User: Which surface of the target, a glutaredoxin domain-containing protein, does this antibody Fv cover?

Target: MANIIVYGTEWCGGTRRVKRLLSENDLEFDYIDIDKDKIGEELVKQTNKGYRSVPTIFLPDGTTLTEPSNEKLKTTLVEIGLI

Starting design: VH: EVQLVESGAEVKKPGSSVKVSCKASGGSSDNPALSWVRQAPGQGLEWMGRIIPPYGATRYAQKFQGRVTITADESTSTAYMELSSLRSEDTAVYYCARNSVDTGISALHYWGQGTTVTVSS VL: QSALTQPASVSGSLGQSVTISCTGTSSNIGGSSKVSWYQQHPGKAPNLMIYDTTRLSGVSNRFSGSKSGNTASLTISGLQAEDEADYYCSSRANNVIRVFGGGTKLTVL

Computed backbone of the complex, before any changes:
Amino acid sequence: MANIIVYGTEWCGGTRRVKRLLSENDLEFDYIDIDKDKIGEELVKQTNKGYRSVPTIFLPDGTTLTEPSNEKLKTTLVEIGLI
Amino acid sequence: EVQLVESGAEVKKPGSSVKVSCKASGGSSDNPALSWVRQAPGQGLEWMGRIIPPYGATRYAQKFQGRVTITADESTSTAYMELSSLRSEDTAVYYCARNSVDTGISALHYWGQGTTVTVSS
Amino acid sequence: QSALTQPASVSGSLGQSVTISCTGTSSNIGGSSKVSWYQQHPGKAPNLMIYDTTRLSGVSNRFSGSKSGNTASLTISGLQAEDEADYYCSSRANNVIRVFGGGTKLTVL
């Protein structure tokens, strides 16, 4: 089963907020630091019209969220049945 | 820091139900997911299910589906586990356990002291 | 039957190393699921030691976790008397259902 993947950086408050939200809601995820992972950085740019937008989150159903609000992320997780 | 305090020991007859409470204290205003895990005498740990309190969203292990109900009362920071149609093999220690709020750790970090439920005639 | 298979017991002498295995399937350990390790002393609640490869605060660096294929391993080096306990692995059977291994009793000789 595919996992949730969070692409982000250590300096990004939004990345930290997403990681906390996922953990609080009993969800596992893989974290990829795009400052250290060139392939991950390229994927983020490819997903976001060339921009290094973080966090960028890949969900198991194929949905991608870029810099989502907490409300948008929570609503999406409920819709796909993970919460 | 975060502490989970469970209700006291119970002695029950076969066919009855038991409801165990788990009160959280000492933490921040976070209300992360909470699981119930049991351990029969001399046996291993068995995950029963969990609730995500803000949504009331539950998931149960297949073995307990239909017999277990997990609920939460956010106003009192208390979760409950009710197990119905009790049998002697339900004799066990019942733990509540709360997920870590640390980023990246989605595991059972905080544990209650356990509630002994004895089912006997 | 536990969804994750652990040896019932392992033993080691003081100062030596032991490894406790935890074998699942491609749908849990062999997939994307992370493995947690819990230590339980008699009469006590379980204590989370390791999540994936991360040791929890206060856990000795003598404890390490690893995973290869469908098998996760907990390695304890420099065995001490207080390491004598039951050890459980845990993972997800899917994104939301948790499972435990059957437990391994570690005896320190």
């Amino acid at each position: 089963m595919a996992n949730i993947i969070v692409y982000g950086t250590e300096w990004c408050g939004g990345t930290r907020r997403v990681k906390r939200l996922l953990s609080e809601n009993d969800l596992e995820f893989d974290y990829i630091d795009i400052d250290k992972d060139k392939i991950g950085e390229e994927l983020v740019k490819q997903t976001n019209k060339g921009y290094r937008s973080v966090p960028t989150i890949f969900l198991p159903d194929g949905t991608t969220l870029t810099e989502p609000s907490n409300e948008k992320l929570k609503t999406t997780l409920v819709e796909i049945g993970l919460i | 820091e975060v502490q989970l305090v469970e209700s006291g020991a119970e002695v029950k007859k076969p066919g009855s139900s038991v409801k165990v409470s788990c009160k959280a204290s000492g933490g921040s205003s976070d209300n992360p997911a909470l699981s119930w895990v049991r351990q029969a005498p001399g046996q291993g740990l068995e995950w029963m299910g969990r609730i995500i309190p803000p949504y009331g969203a539950t998931r149960y292990a297949q073995k307990f589906q239909g017999r277990v109900t997990i609920t939460a009362d956010e106003s009192t920071s208390t979760a409950y586990m009710e197990l119905s149609s009790l049998r002697s093999e339900d004799t066990a220690v019942y733990y509540c356990a709360r997920n870590s709020v640390d980023t990246g750790i989605s595991a059972l970090h905080y544990w209650g002291q356990g509630t002994t439920v004895t089912v006997s005639s | 039957q536990s969804a994750l298979t652990q040896p019932a017991s392992v033993s080691g002498s003081l100062g030596q190393s032991v490894t406790i295995s935890c074998t699942g399937t491609s749908s849990n350990i062999g997939g994307s699921s992370k493995v947690s390790w819990y230590q339980q002393h008699p009469g006590k609640a379980p204590n989370l030691m390791i999540y994936d490869t991360t040791r929890l605060s206060g856990v000795s660096n003598r404890f390490s976790g690893s995973k290869s294929g469908n098998t996760a391993s907990l390695t304890i080096s420099g065995l001490q008397a207080e390491d004598e306990a039951d050890y459980y692995c845990s993972s997800r059977a899917n994104n939301v259902i948790r499972v435990f291994g059957g437990g391994t009793k570690l005896t320190v000789l």

Expert: It covers the helix carrying K19 to N25, the following loop from D26 to F29, the strand beyond, and parts of both ends of the chain. All structures and binding effects here are computed rather than measured.

Binder residues carry HC (heavy chain) or LC (light chain), and unprefixed residues are the target's. Numbering is sequential along each chain. Each design is compared with the template, the best design so far.

User: Does binding survive HC N99->R intact?

Expert: Yes, and it is predicted to improve. In CDR-H3, asparagine hydrogen-bonds to D26. The longer, positive arginine forms a salt bridge with D26 and hydrogen-bonds to S23 and the L27 backbone, which plausibly explains the gain. HC D102 also pairs with R20. This design becomes the template.

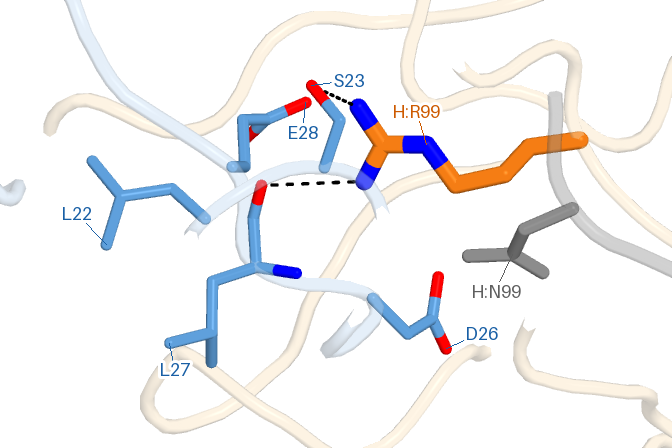
HC N99->R near S23, D26 and L27, with the old side chain gray, the new one orange and target residues blue. Each close-up shows one of several predicted models, with close polar atoms joined by dashes; the description keeps to bonds found in a majority of the models.

User: Does LC N95->Q enhance binding?

Expert: No, predicted binding is essentially unaltered. Either amide at this CDR-L3 position rests against M1 and L82 and hydrogen-bonds to the A2 backbone. The template stays.

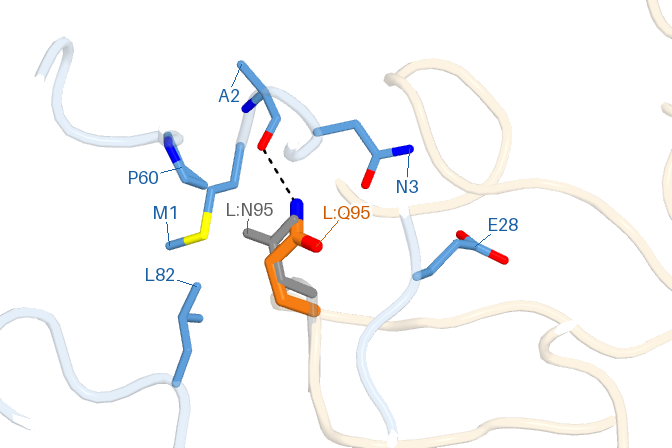
LC N95->Q beside M1, A2 and L82.

User: Does LC N95->F sacrifice binding strength?

Expert: No, modelled strength is preserved. The ring gives up the A2 hydrogen bond but touches P60 as well as M1 and L82, so nonpolar contact may compensate. The template keeps asparagine.

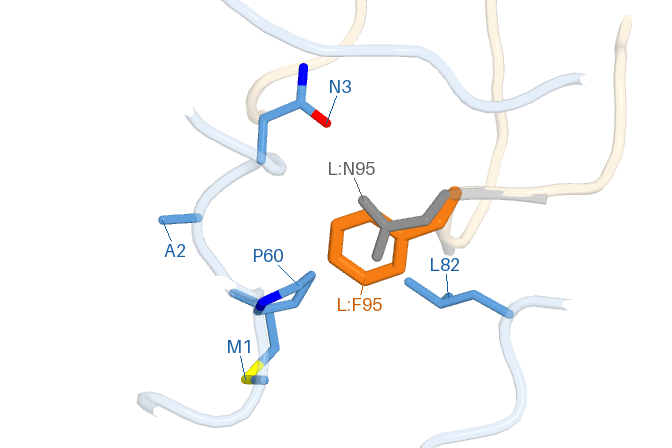
LC N95->F with M1, P60 and L82.

User: Could HC I52->T weaken the interaction?

Expert: Unlikely; it is expected to stay similar. Threonine, branched near the backbone like isoleucine, keeps this CDR-H2 position against N25, although HC R99 loses its hydrogen bond to S23. The replacement is not kept.

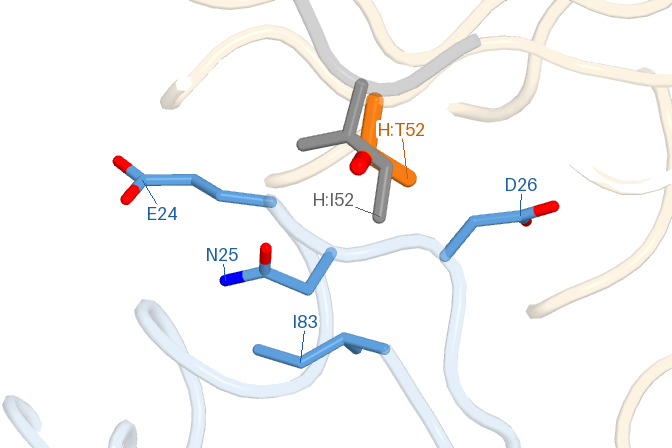
HC I52->T near N25 and I83.

User: Would LC Y51->F tighten or loosen the grip?

Expert: Neither, by prediction. Removing this framework hydroxyl removes a hydrogen bond to E28, and LC S33 loses its own. LC N95 shifts from A2 and L82 toward N3 and E28, perhaps offsetting the loss. Tyrosine stays.

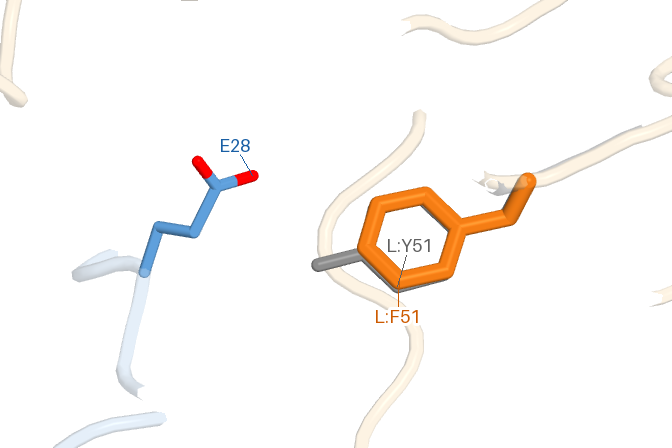
LC Y51->F beside E28.

User: Rate HC A33->H with LC R92->K as positive, negative or null for affinity.

Expert: Strongly negative in the prediction. In CDR-H1, alanine sits against D26, whereas histidine only grazes E24 and D26. In CDR-L3, lysine retains arginine's salt bridge and backbone hydrogen bond with D26 but loses its close fit against D26 and E28. The bridge from LC R98 to D26 also goes. Neither replacement can be blamed alone, and neither is kept.

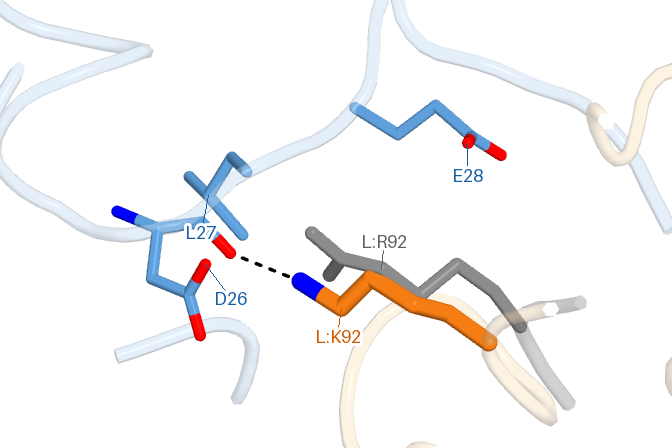
LC R92->K with D26, L27 and E28.

User: Does binding survive LC N94->R intact?

Expert: Yes, and computed binding improves. Both side chains touch M1 from CDR-L3, so the direct contact does not explain it. Neighbouring LC N95 moves from A2 and L82 to L27 and E28, though that shift also appears in designs that do not improve. The arginine joins the template.

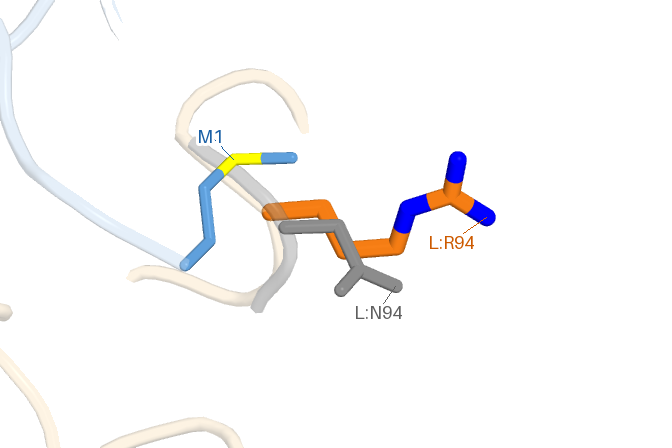
LC N94->R next to M1.

User: Does HC R50->Y with LC S32->L enhance binding?

Expert: No, predicted binding falls sharply. In the template, the CDR-H2 arginine only brushes D26, L82 and I83, and the CDR-L1 serine lies against N3. The variant cannot be placed reliably on the target, so the cause is unresolved. Both replacements are dropped.

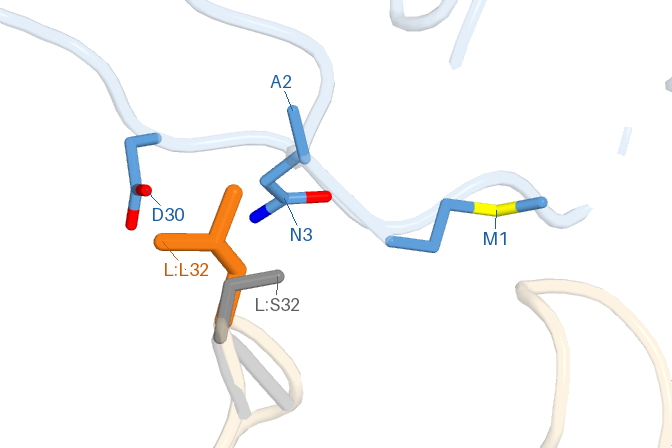
LC S32->L, laid onto the template's pose, near M1, N3 and D30.

User: Does LC R98->Y sacrifice binding strength?

Expert: Yes, much predicted strength is lost. This CDR-L3 position trades its salt bridge with D26 for a hydrogen bond and packing. HC S106 and LC N95 also lose hydrogen bonds to E28, suggesting that the bulky ring disturbs the fit along the target's loop. Arginine stays.

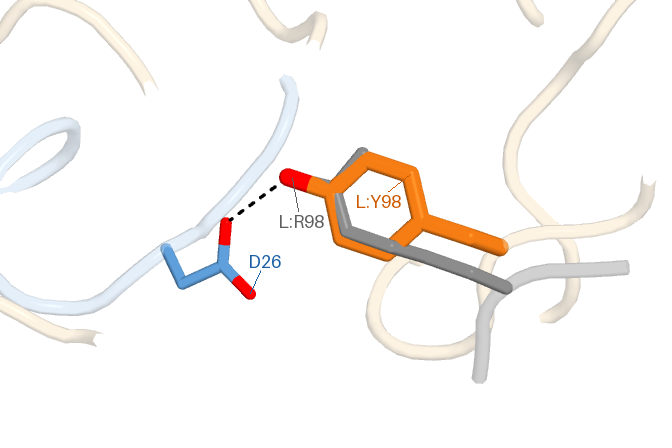
LC R98->Y beside D26.

User: Could HC I52->L weaken the interaction?

Expert: Yes, it is predicted to weaken it. Isoleucine now touches both N25 and I83, while leucine keeps only N25. Hydrogen bonds to R20, E24 and E28 disappear elsewhere. Since threonine is tolerated in an earlier template, branching near the backbone may matter more than hydrophobicity. The template is unchanged.

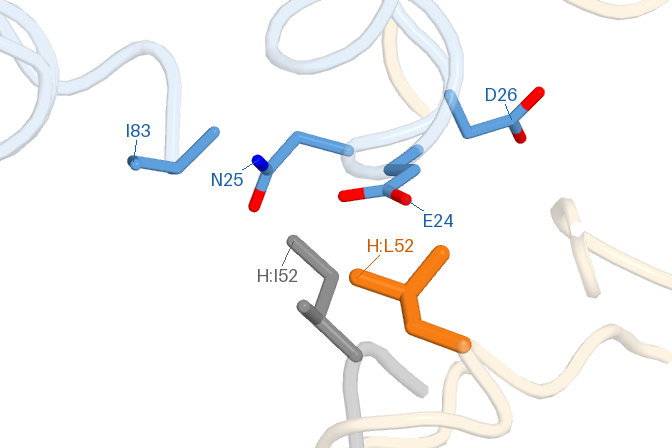
HC I52->L near E24, N25 and I83.

User: Would HC D30->S with HC G104->D tighten or loosen the grip?

Expert: Tighten it, as modelled. In CDR-H1, an aspartate with no stable contact becomes a serine that hydrogen-bonds to E24, possibly also easing repulsion between acids. In CDR-H3, a glycine that skims F29 becomes an aspartate that lies against it and forms a salt bridge with K19. HC R99 loses its bridge to D26. The two contributions cannot be separated, and both replacements enter the template.

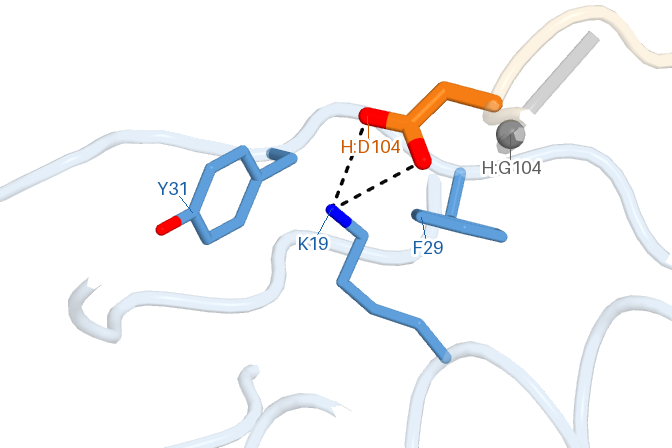
HC G104->D with K19, F29 and Y31.

User: How does HC R99->Q rate for affinity?

Expert: Negative, by prediction. Arginine hydrogen-bonds to S23 and the L27 backbone, whereas the shorter glutamine hardly reaches S23 or D26. CDR-H1 also loses hydrogen bonds to R20 and E24, and a new salt bridge from HC R50 to D26 apparently cannot compensate. Arginine is retained.

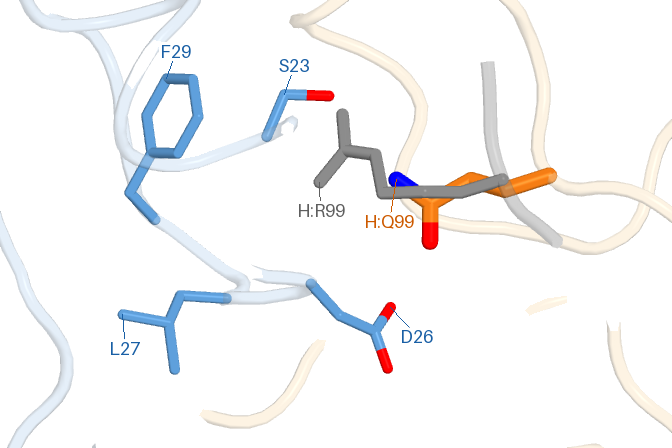
HC R99->Q near S23, D26 and L27.

User: Does binding survive LC N95->F intact on this template?

Expert: No, predicted binding weakens. The ring again meets M1, P60 and L82, but the asparagine it replaces now lies against L27 and E28 and hydrogen-bonds to the E28 backbone. Those contacts may be costlier to surrender, so a replacement that is neutral in one template can hurt in another. Asparagine stays.

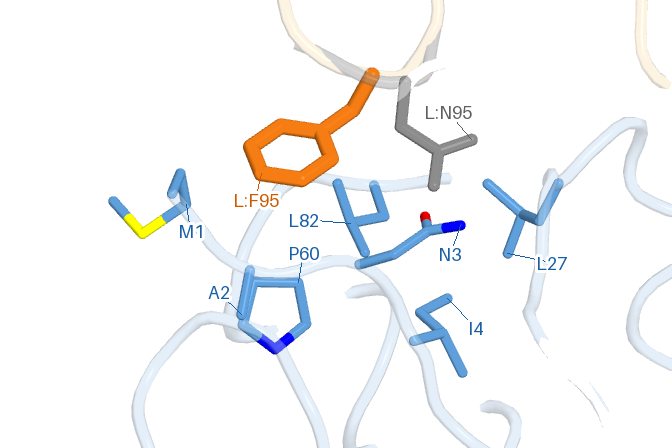
LC N95->F with M1, L27, P60 and L82.

User: Does LC R98->H enhance binding?

Expert: No, computed binding is about the same. Histidine exchanges the D26 salt bridge for a hydrogen bond, and LC N95 gains one to N3. The bridge therefore seems dispensable, pointing to size or shape as tyrosine's problem. The template stands.

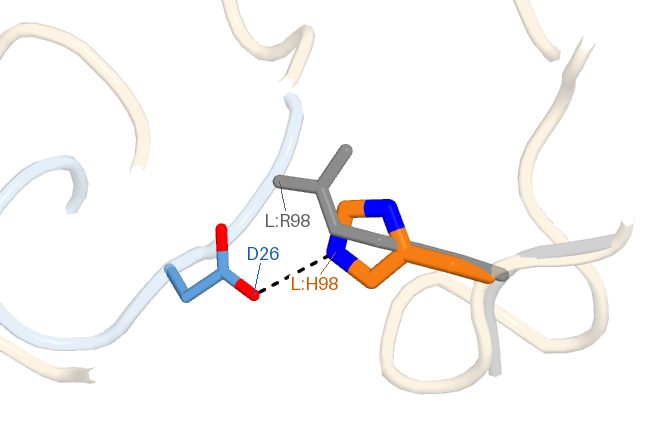
LC R98->H beside D26.

User: Does HC S106->K sacrifice binding strength?

Expert: Yes, the predicted loss is large. The CDR-H3 serine hydrogen-bonds to E28. Lysine instead stretches along L27, E28 and F29 without forming a salt bridge, while CDR-H1 loses contacts with R20 and E24. The long side chain probably shifts the fit, and it is not kept.

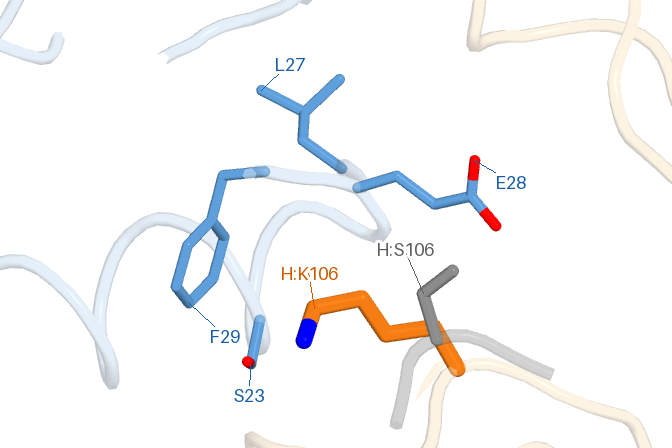
HC S106->K near L27, E28 and F29.

User: Could LC R92->E weaken the interaction?

Expert: Yes, it is expected to weaken it severely. Arginine grips D26 through both side chain and backbone and rests against E28. With glutamate, no dependable bound arrangement emerges. Repulsion from those two acids is a reasonable inference. The template keeps arginine.

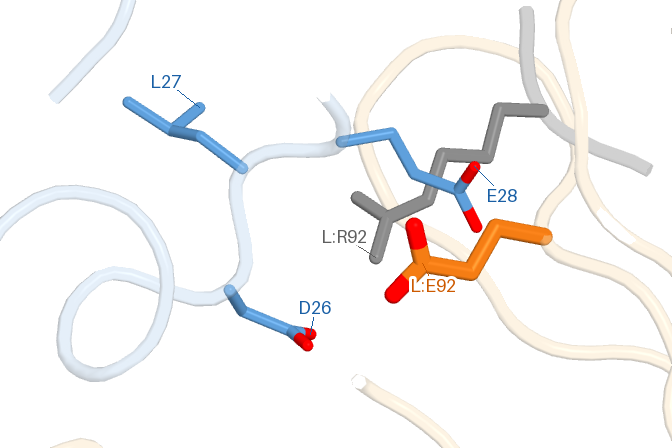
LC R92->E with D26, L27 and E28.

User: Would HC V101->I tighten or loosen the grip?

Expert: Neither, as modelled. Both side chains lie against R20, S23 and E24 from CDR-H3, and the extra carbon finds no new partner. Valine stays.

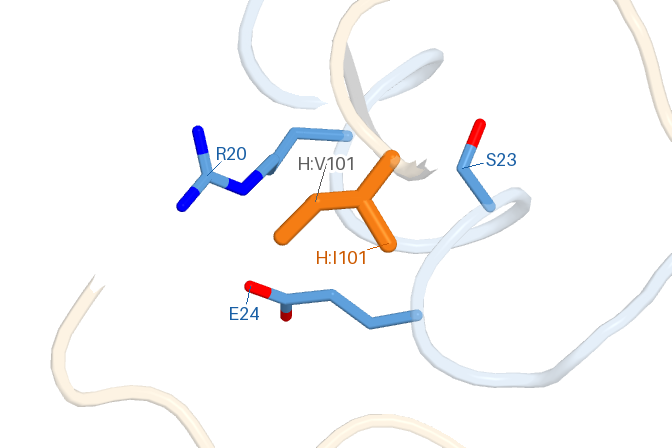
HC V101->I beside R20, S23 and E24.

User: Which design is best overall?

Expert: The one combining HC D30->S, HC N99->R, HC G104->D and LC N94->R. It is predicted to bind far better than the start, with a confidently modelled interface.

Its sequence: VH: EVQLVESGAEVKKPGSSVKVSCKASGGSSSNPALSWVRQAPGQGLEWMGRIIPPYGATRYAQKFQGRVTITADESTSTAYMELSSLRSEDTAVYYCARRSVDTDISALHYWGQGTTVTVSS VL: QSALTQPASVSGSLGQSVTISCTGTSSNIGGSSKVSWYQQHPGKAPNLMIYDTTRLSGVSNRFSGSKSGNTASLTISGLQAEDEADYYCSSRARNVIRVFGGGTKLTVL

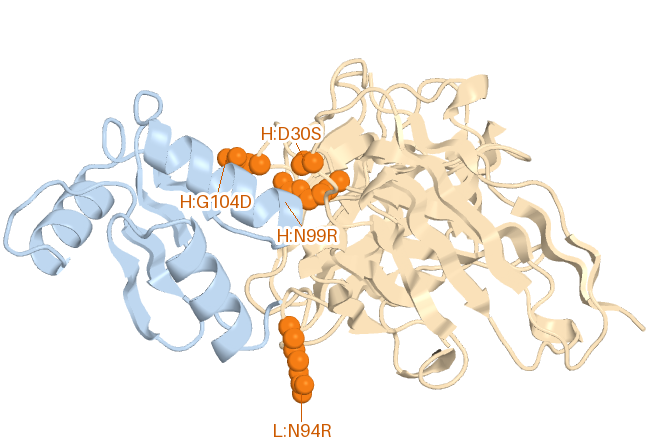
The whole final complex, with the target pale blue, the binder pale orange and side chains that differ from the start as orange spheres.

User: What does this target want from a binder?

Expert: The predictions favor positive charges and hydrogen-bond donors around its acidic loop. LC R92 spans D26 and E28, while arginine or histidine at LC 98 meets D26. Small polar HC S106 and LC N95 hold E28, and the long HC R99 reaches S23 and the L27 backbone. Arginine is also favored at LC 94, for unclear reasons.

Along the helix, they favor acids facing K19 and R20 (HC D104 and HC D102) and a neutral polar residue facing E24 (HC S30), though HC D104 and HC S30 are supported only as a pair. Side chains branched near the backbone suit HC 52 and HC 101.

They disfavor an acid at LC 92, tyrosine at LC 98, lysine at HC 106, leucine at HC 52, amides at HC 99, and phenylalanine at LC 95 once that position engages E28. The paired replacements HC A33->H with LC R92->K, and HC R50->Y with LC S32->L, are also strongly disfavored.